# Mutational analysis of a minibinder against a Tat pathway signal protein

Target, a Tat pathway signal protein (possibly one domain of it): MHHSTLHAAVVASTATLALLVPAGGTASATQTETSAPQSTKAVSTPHRIDRPGSISGEAASAAPRARVCLVIDPSFAGVGHVGWMVQDTARNRWVGGATEDGRRAQPGATPDRAAGGSWSARGTYRAIIDTFKSKRGGYAKMRCRYSRHGDANNAVKVFNLSTYRAYSLTTDNCLTRSVGAFKAYSTEFSHLPSGKYTRPNDYYDNDLRGWTTVRL

Starting design, a 72-residue minibinder: MTPEDKFFVKLLRTMLKYLKKKGLDEKIYKRLKKELDKLEKAAKKPDVDEEEIIDKFYELYDELMYEYEKSR

Predicted starting complex, target first:
Amino acid sequence: MHHSTLHAAVVASTATLALLVPAGGTASATQTETSAPQSTKAVSTPHRIDRPGSISGEAASAAPRARVCLVIDPSFAGVGHVGWMVQDTARNRWVGGATEDGRRAQPGATPDRAAGGSWSARGTYRAIIDTFKSKRGGYAKMRCRYSRHGDANNAVKVFNLSTYRAYSLTTDNCLTRSVGAFKAYSTEFSHLPSGKYTRPNDYYDNDLRGWTTVRL
Amino acid sequence: MTPEDKFFVKLLRTMLKYLKKKGLDEKIYKRLKKELDKLEKAAKKPDVDEEEIIDKFYELYDELMYEYEKSR
């Protein structure tokens, strides 16, 4: 008797929020990374288009070591919005991604990947930056850190897996997923705060001690 | 207040302050501020229904996002 309706209340709570999904607000569909902007599909596999049109396959940054950057739109609603990019030194390229839009984590909610709010891409340093700017013009700067090593494939894998979870403003969002990519990239970042319960602007300003600012 | 409640209050106040700076209509600003103040007060009560208060935070967030999208 006690648990017969246990989860119904949770589902109902989510339903009242059909209005707006958390952060991102623009409902931009996640596109596959082709040379042409992918406006047609809210893709759960923001797989990068590969050949020249995919912004992948270009030479990586000339940096001598591995490197990560947190890319920020500081103007988004006064609280900020972030994505991630990391150097794939072994493959002479860069990888990046973001969750631009999503759905709350509720029973019966559309999975984030199906909502099309997330993307990842591979390519040259410049191509990844251009992709960020194509998603939102407010991506204006980033903070970067060298590391001795990095596994860009693992960063992409962990980020892509996160897009199968429903979006949460507090615990599973643009910031936490970006930090998760850094932690998957290298244990040198294992000390970073998760980003849970943290506004993106605050994290960017306060939790990246020793990181170098780059204007976009 | 739970850590989650504290986060929402801080988040929503920041958004509201930003919208005011960007020229949000004064009547709308006052209404939203009153709603947020009311929610913060309710969240401090020892018998608060946490599920209900979080839903109300999300409703207010959606309203702030609507005003933000209009202002772009």
């Amino acid at each position: 008797m006690h648990h017969s309706t246990l989860h119904a209340a949770v589902v109902a709570s989510t339903a009242t929020l059909a209005l707006l999904v958390p952060a991102g607000g623009t409902a931009s569909a996640t596109q596959t990374e082709t040379s042409a902007p992918q406006s047609t599909k809210a893709v759960s596999t923001p797989h990068r288009i590969d050949r020249p049109g995919s912004i992948s396959g270009e030479a990586a940054s000339a940096a001598p070591r591995a490197r990560v950057c947190l890319v920020i739109d500081p103007s988004f609603a006064g609280v900020g919005h972030v994505g991630w990019m990391v150097q794939d030194t072994a493959r002479n390229r860069w990888v990046g991604g973001a969750t631009e839009d999503g759905r709350r984590a509720q029973p019966g909610a559309t999975p984030d990947r199906a909502a099309g709010g997330s993307w990842s891409a591979r390519g040259t340093y410049r191509a990844i930056i251009d992709t960020f700017k194509s998603k939102r013009g407010g991506y204006a700067k980033m903070r970067c850190r060298y590391s001795r090593h990095g596994d860009a494939n693992n960063a992409v894998k962990v980020f892509n897996l996160s897009t199968y979870r429903a979006y949460s403003l507090t615990t599973d969002n643009c910031l936490t997923r970006s930090v998760g990519a850094f932690k998957a990239y290298s244990t040198e970042f294992s000390h970073l705060p998760s980003g849970k319960y943290t506004r993106p602007n605050d994290y960017y300003d306060n939790d990246l001690r020793g990181w170098t600012t780059v204007r976009l | 207040m739970t850590p989650e409640d504290k986060f929402f209050v801080k988040l929503l106040r920041t958004m509201l302050k930003y919208l005011k700076k960007k020229g949000l209509d004064e009547k709308i600003y006052k209404r939203l501020k009153k709603e947020l103040d009311k929610l913060e007060k309710a969240a401090k009560k020892p018998d608060v229904d946490e599920e209900e208060i979080i839903d109300k935070f999300y409703e207010l967030y959606d309203e702030l996002m609507y005003e933000y999208e209009k202002s772009r």

The site was formed by target loops and comprised S75–V79, R104, Y167–T171 and Y197–R199. In the starting design, binder helix 1 ran across these loops, from E4 and F7 beside target T170 and Y197 to Y18 beside target A77 and G78. Binder helix 3 placed Y58, Y61, M65 and Y68 along target R104, L169, F76 and A77.

All structures and effects reported here were computed with a structural model and remain unverified by experiment. Each mutant was built on, and compared with, the best design so far, called the current lead.

## 1. E59→M + Y68→G

This mutant was predicted to bind far more weakly than the starting design. Binder Y68, on helix 3, had rested against target F76 and A77, whereas glycine made no lasting contact. Position 59 did not engage the target as either glutamate or methionine. The binder shifted, and its Y58 gained a hydrogen bond to the backbone of target L169. Losing an aromatic ring and placing flexible glycine in a helix were plausible costs, although the two mutations were not separated.

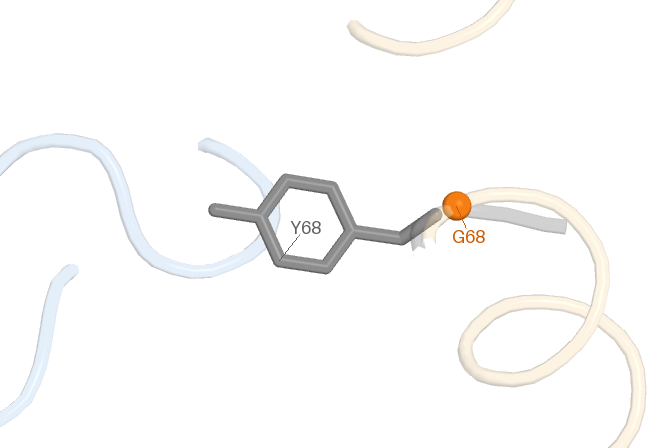
Y68→G, with the old binder overlaid on the new pose and no target residue near enough to draw; close-ups show old side chains in gray, new ones in orange and target residues in blue. Each close-up shows one of several predicted models, with close polar atoms joined by dashes; some don't hold up in repeat predictions, and the text doesn't count them.

## 2. E4→K + M15→V

Predicted binding was essentially unchanged, and the starting design remained the current lead. Near the start of helix 1, K4 kept the glutamate's contact with target Y197 but not with T170. Further along, V15 reached target A77 as methionine had. In the shifted pose, binder T14 met target G78 while binder L11 left target R199. Both a charge reversal and a smaller hydrophobic residue appeared tolerable, unless their effects cancelled.

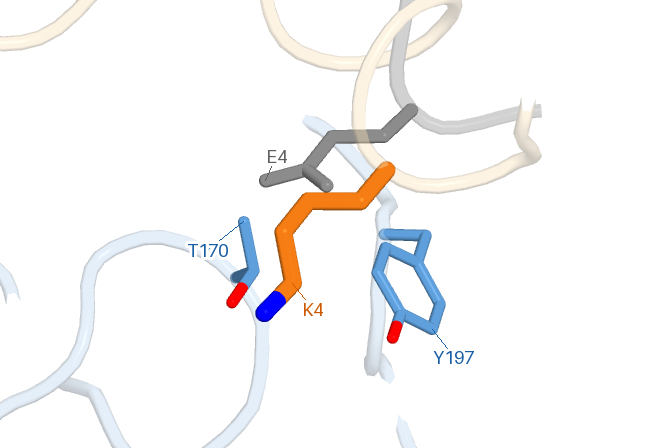
E4→K, shown with target T170 and Y197.

## 3. F7→I

This single mutation was predicted to impair binding severely. Binder F7 had lain against target T170, Y197 and T198, and isoleucine failed to reach T198. The pose moved, taking binder L11 from target R199 to L169 and giving binder Y58 a hydrogen bond to the L169 backbone. Hydrophobicity alone therefore seemed insufficient: a short, branched side chain probably could not cover the same surface as a flat ring.

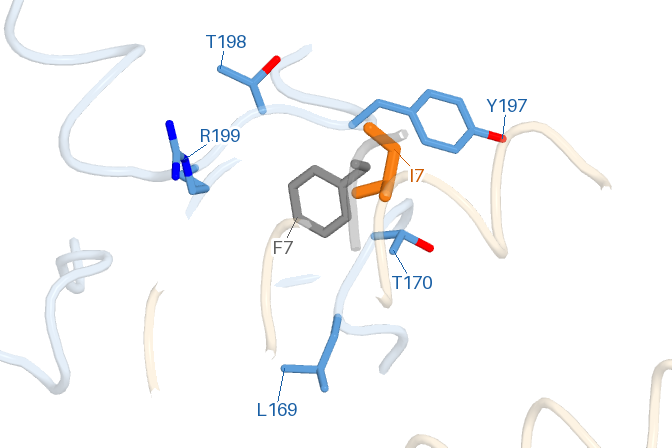
F7→I, shown with target L169, T170, Y197, T198 and R199.

## 4. M15→W + Y68→H

Predicted binding was greatly reduced, and the model could not place this mutant on the target with confidence. Binder M15 and Y68 had both touched target A77, with Y68 also against F76. Tryptophan may have crowded this loop, or the smaller, more polar histidine may have covered it poorly. Without a reliable structure, neither explanation could be checked.

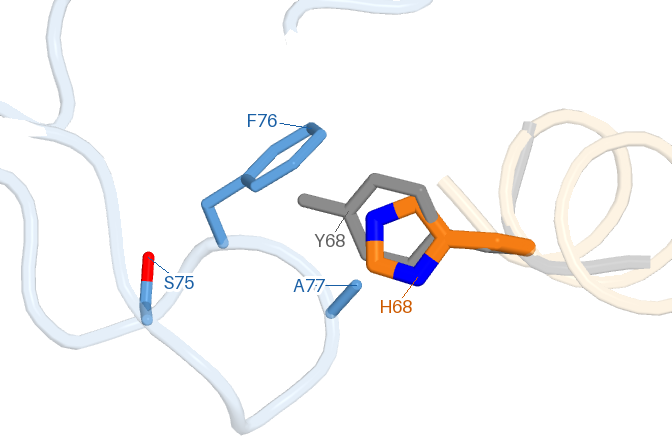
Y68→H, with the mutant overlaid on the earlier design's pose, shown with target S75, F76 and A77.

## 5. M65→W + R72→H

The pair was predicted to diminish binding sharply. On helix 3, W65 still contacted target F76, and the terminal residue 72 had no persistent contact before or after. The binder moved, bringing its F7 against target L169 and breaking the hydrogen bond from its Y18 to the backbone of target S75. A rigid indole in place of flexible methionine may have displaced this end of the interface, though R72→H could not be ruled out.

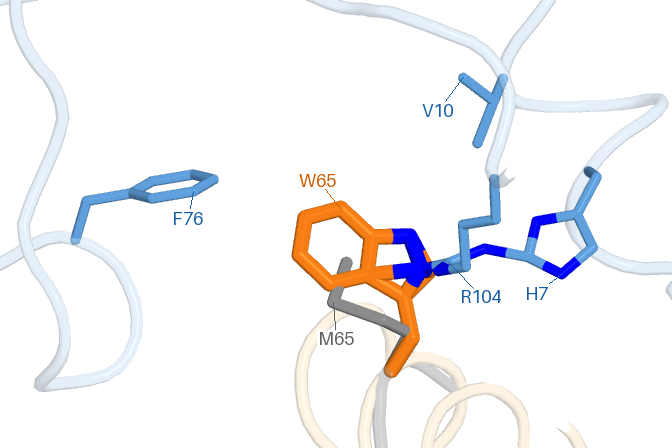
M65→W, with the old binder overlaid on the new pose, shown with target H7, V10, F76 and R104.

## 6. P3→V + D55→L

These mutations left predicted binding about the same, and neither was kept. At the start of helix 1, valine settled against target Y197, which proline had only grazed. On helix 3, leucine gave up the aspartate's marginal contact with target R104, and the pose shifted. A small hydrophobic gain may have offset the loss of a negative charge near arginine, or neither may have mattered much.

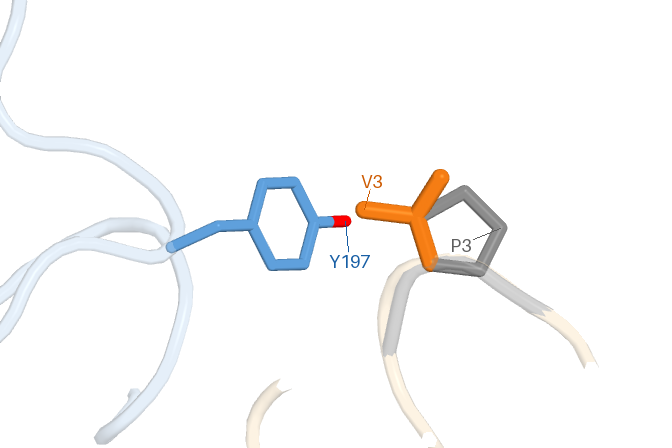
P3→V, with the old binder overlaid on the new pose, shown with target Y197.

## 7. R13→Y

No appreciable change in binding was predicted, and the mutation was not retained. Position 13 on helix 1 formed no lasting target contact with either side chain. The pose shifted and binder F7 gained target L169, but the added aromatic ring apparently had nothing to bind.

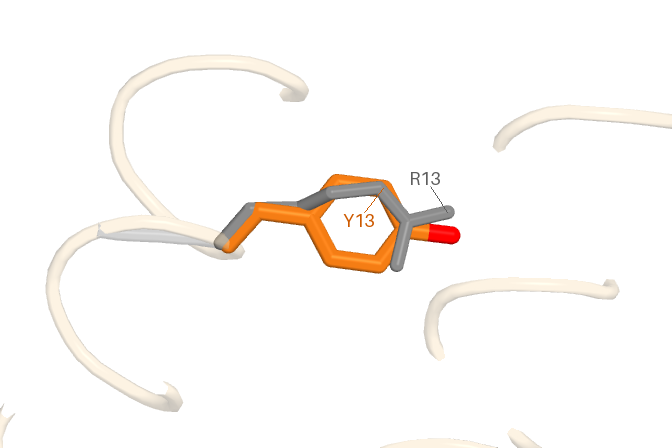
R13→Y, with the old binder overlaid on the new pose and no target residue near enough to draw.

## 8. D62→L

This mutant was predicted to bind more weakly than the current lead, still the starting design. Neither aspartate nor leucine at this helix 3 position held a steady contact with the target. The binder shifted, again bringing its F7 onto target L169. The contacts did not explain the loss.

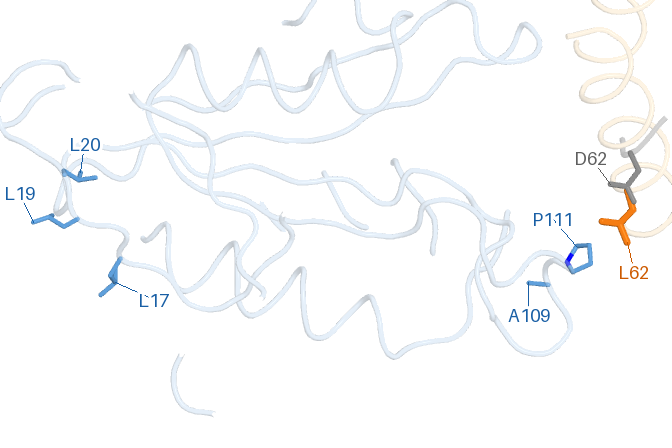
D62→L, shown with target L17, L19, L20, A109 and P111.

## 9. F8→R + K10→L

This mutant was predicted to bind more tightly and became the current lead. Binder K10 had placed a positive charge close to target R199, which is also positive. Leucine preserved the packing against R199 without that like charge. Also on helix 1, binder F8 had contacted target L169 and T170, while arginine only brushed T170.

In the new pose, binder F57 reached target L169, binder T14 reached target G78, and binder L11 left target R199. Relief of electrostatic repulsion was a plausible source of the gain, but this mutant could not apportion credit between its mutations.

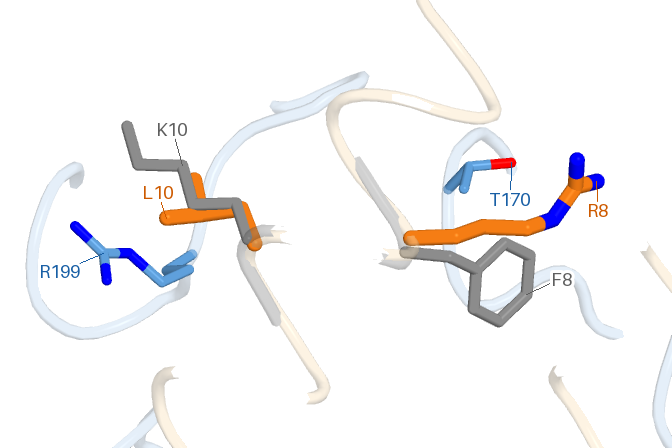
K10→L + F8→R, with the old binder overlaid on the new pose, shown with target T170 and R199.

## 10. F7→W

Tryptophan was predicted to impair binding greatly. In the current lead, binder F7 touched target T170, Y197, T198 and R199. W7 lost R199 but kept the others and formed a hydrogen bond to the Y197 backbone. The pose shifted, and binder T14 separated from target G78. Together with F7→I, this suggested a close shape requirement at position 7, for which an extra hydrogen bond did not compensate.

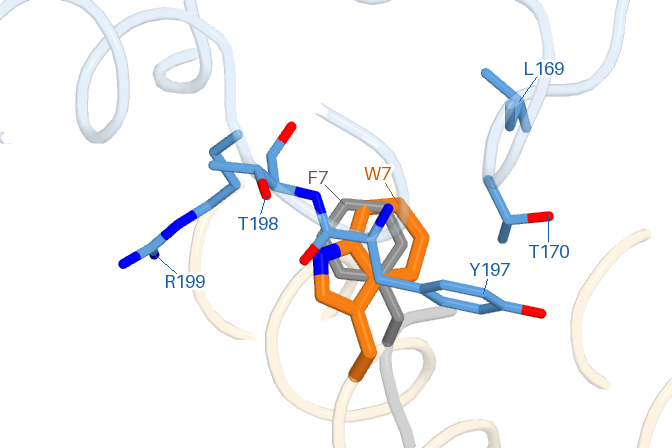
F7→W, shown with target L169, T170, Y197, T198 and R199.

## 11. L10→A

Predicted binding was reduced with alanine, which scarcely reached target R199. As the binder shifted, its L11 moved onto R199, while its T14 lost target G78 and its Y58 lost target R104. Alanine, like leucine, is uncharged, so avoiding repulsion was evidently not the only requirement. Position 10 probably also needed enough nonpolar bulk to lie along the arginine side chain.

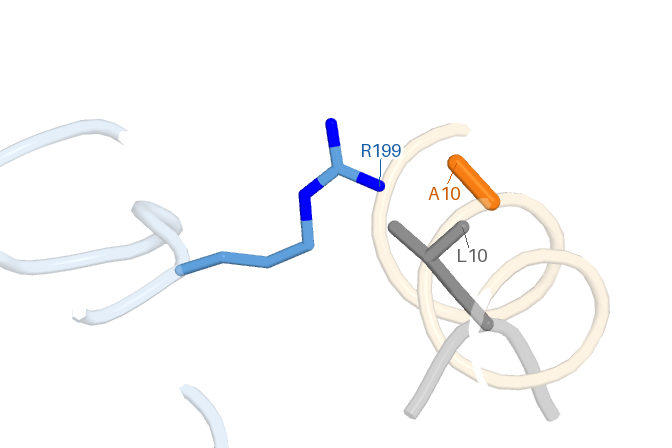
L10→A, shown with target R199.

## 12. P3→E

This mutation was predicted to boost binding, and the mutant became the current lead, carrying R8 and L10 forward. Binder P3 had made only glancing contact with target Y197, and glutamate made no persistent contact at all. Direct contacts thus did not account for the gain. An acidic residue in the first turn of a helix can interact favorably with the helix dipole, so stabilization of helix 1 was one possibility.

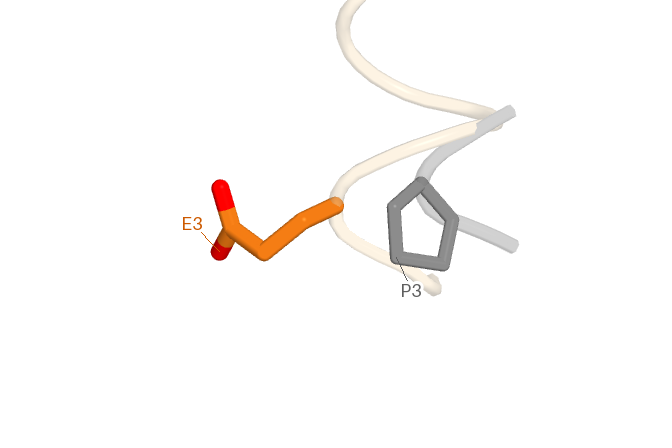
P3→E, with no target residue near enough to draw.

## 13. F7→W

On the lead containing E3, tryptophan was again predicted to bind far more weakly than phenylalanine. W7 retained target Y197 and T198 but lost T170 and R199. The shifted pose also removed the packing and hydrogen bond between binder E4 and target T170, and parted binder T14 from target G78. The larger ring appeared to disturb helix 1 well beyond its own position.

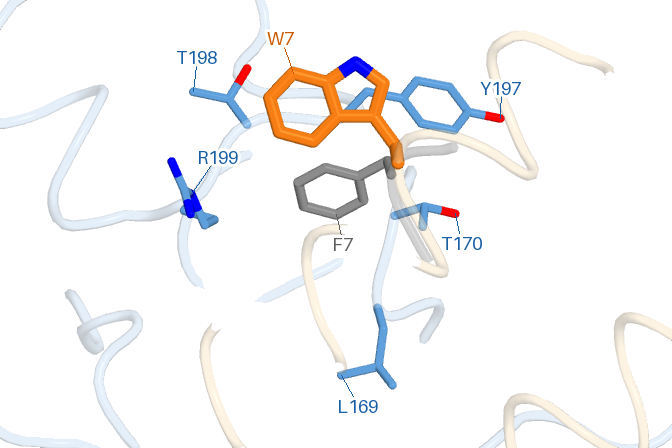
F7→W, shown with target L169, T170, Y197, T198 and R199.

## 14. L10→K + L11→I

Together, these mutations were predicted to diminish binding. K10 still lay against target R199 but restored the neighboring positive charges. Binder L11 had contacted target V79 and L169; isoleucine kept V79 and exchanged L169 for R199. Binder E4 left target T170 and hydrogen-bonded to target Y197 instead. The outcome was consistent with repulsion at position 10, although the branched side chain at 11 could also have contributed.

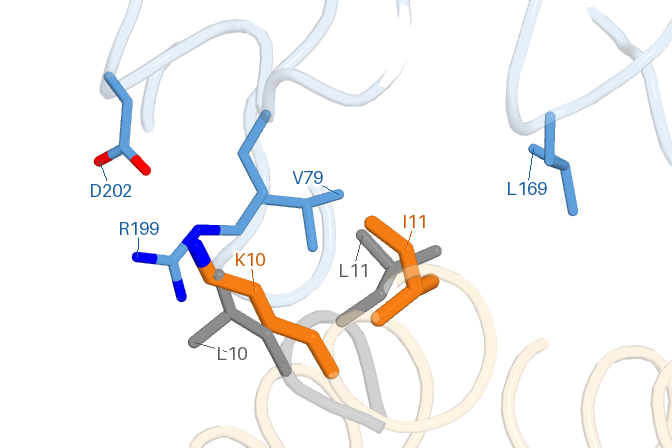
L11→I + L10→K, shown with target V79, L169, R199 and D202.

## 15. R8→M

Predicted binding was effectively unchanged, so R8 was kept. Arginine in the current lead rested on target T170, and methionine contacted both T170 and L169. Binder E3 gained target Y197, but binder F57 lost target L169 and binder T14 lost target G78. These exchanges may have balanced out. Position 8 did not appear to need a positive charge, which indirectly favored K10→L as the source of the gain in mutant 9.

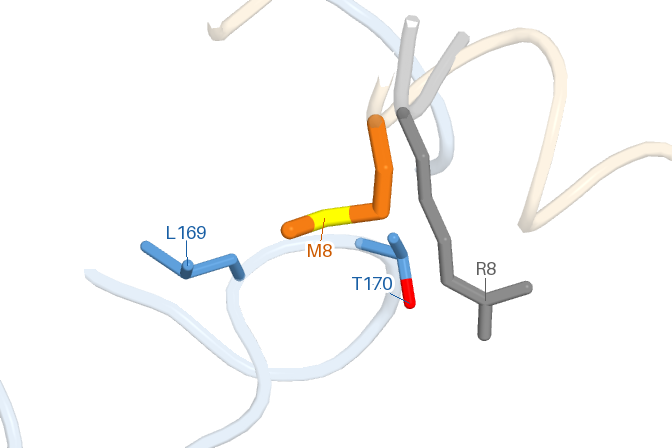
R8→M, shown with target L169 and T170.

## Final design

The best design overall was mutant 12, which carried P3→E + F8→R + K10→L: MTEEDKFRVLLLRTMLKYLKKKGLDEKIYKRLKKELDKLEKAAKKPDVDEEEIIDKFYELYDELMYEYEKSR

It was predicted to bind far more tightly than the starting design, and its interface was modelled with confidence. Its polar contacts included a salt bridge from binder D55 to target R104, and hydrogen bonds from binder E4 to target T170, binder T14 to target R199, and binder Y18 to the backbone of target S75.

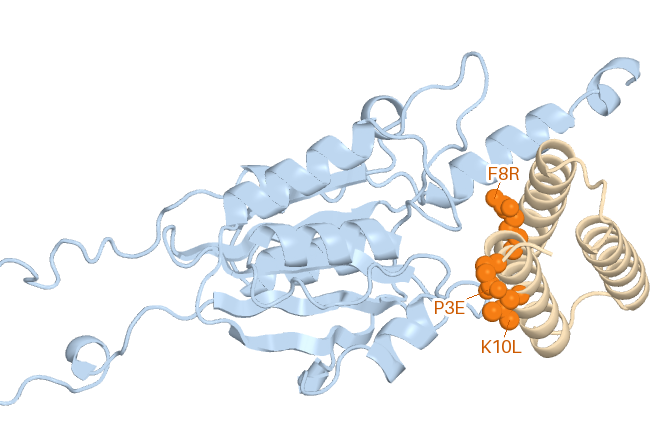
The final complex, with the target in pale blue, the binder in pale orange and side chains that differ from the start as orange spheres.

## What the predictions favor at this site

The predictions favored phenylalanine at binder position 7, against target T170 and Y197–R199; both isoleucine and tryptophan carried large penalties. At position 10 they favored an uncharged side chain of leucine's size beside target R199, over alanine and probably over lysine.

Elsewhere, the favored design covered target L169 with L11, F57, Y58 and Y61, and the target S75–V79 loop with L11, T14, M15, Y18, M65 and Y68. Evidence from paired mutations suggested keeping leucine at 11, a moderately sized hydrophobic residue at 15 and 65, and tyrosine at 68. It argued against tryptophan at 15 or 65 and glycine or histidine at 68.

Positions 8 and 13 tolerated the alternatives tested, and new hydrophobic contacts did not reliably improve predicted binding. Outside the direct contacts, the predictions preferred glutamate to proline at 3 and aspartate to leucine at 62.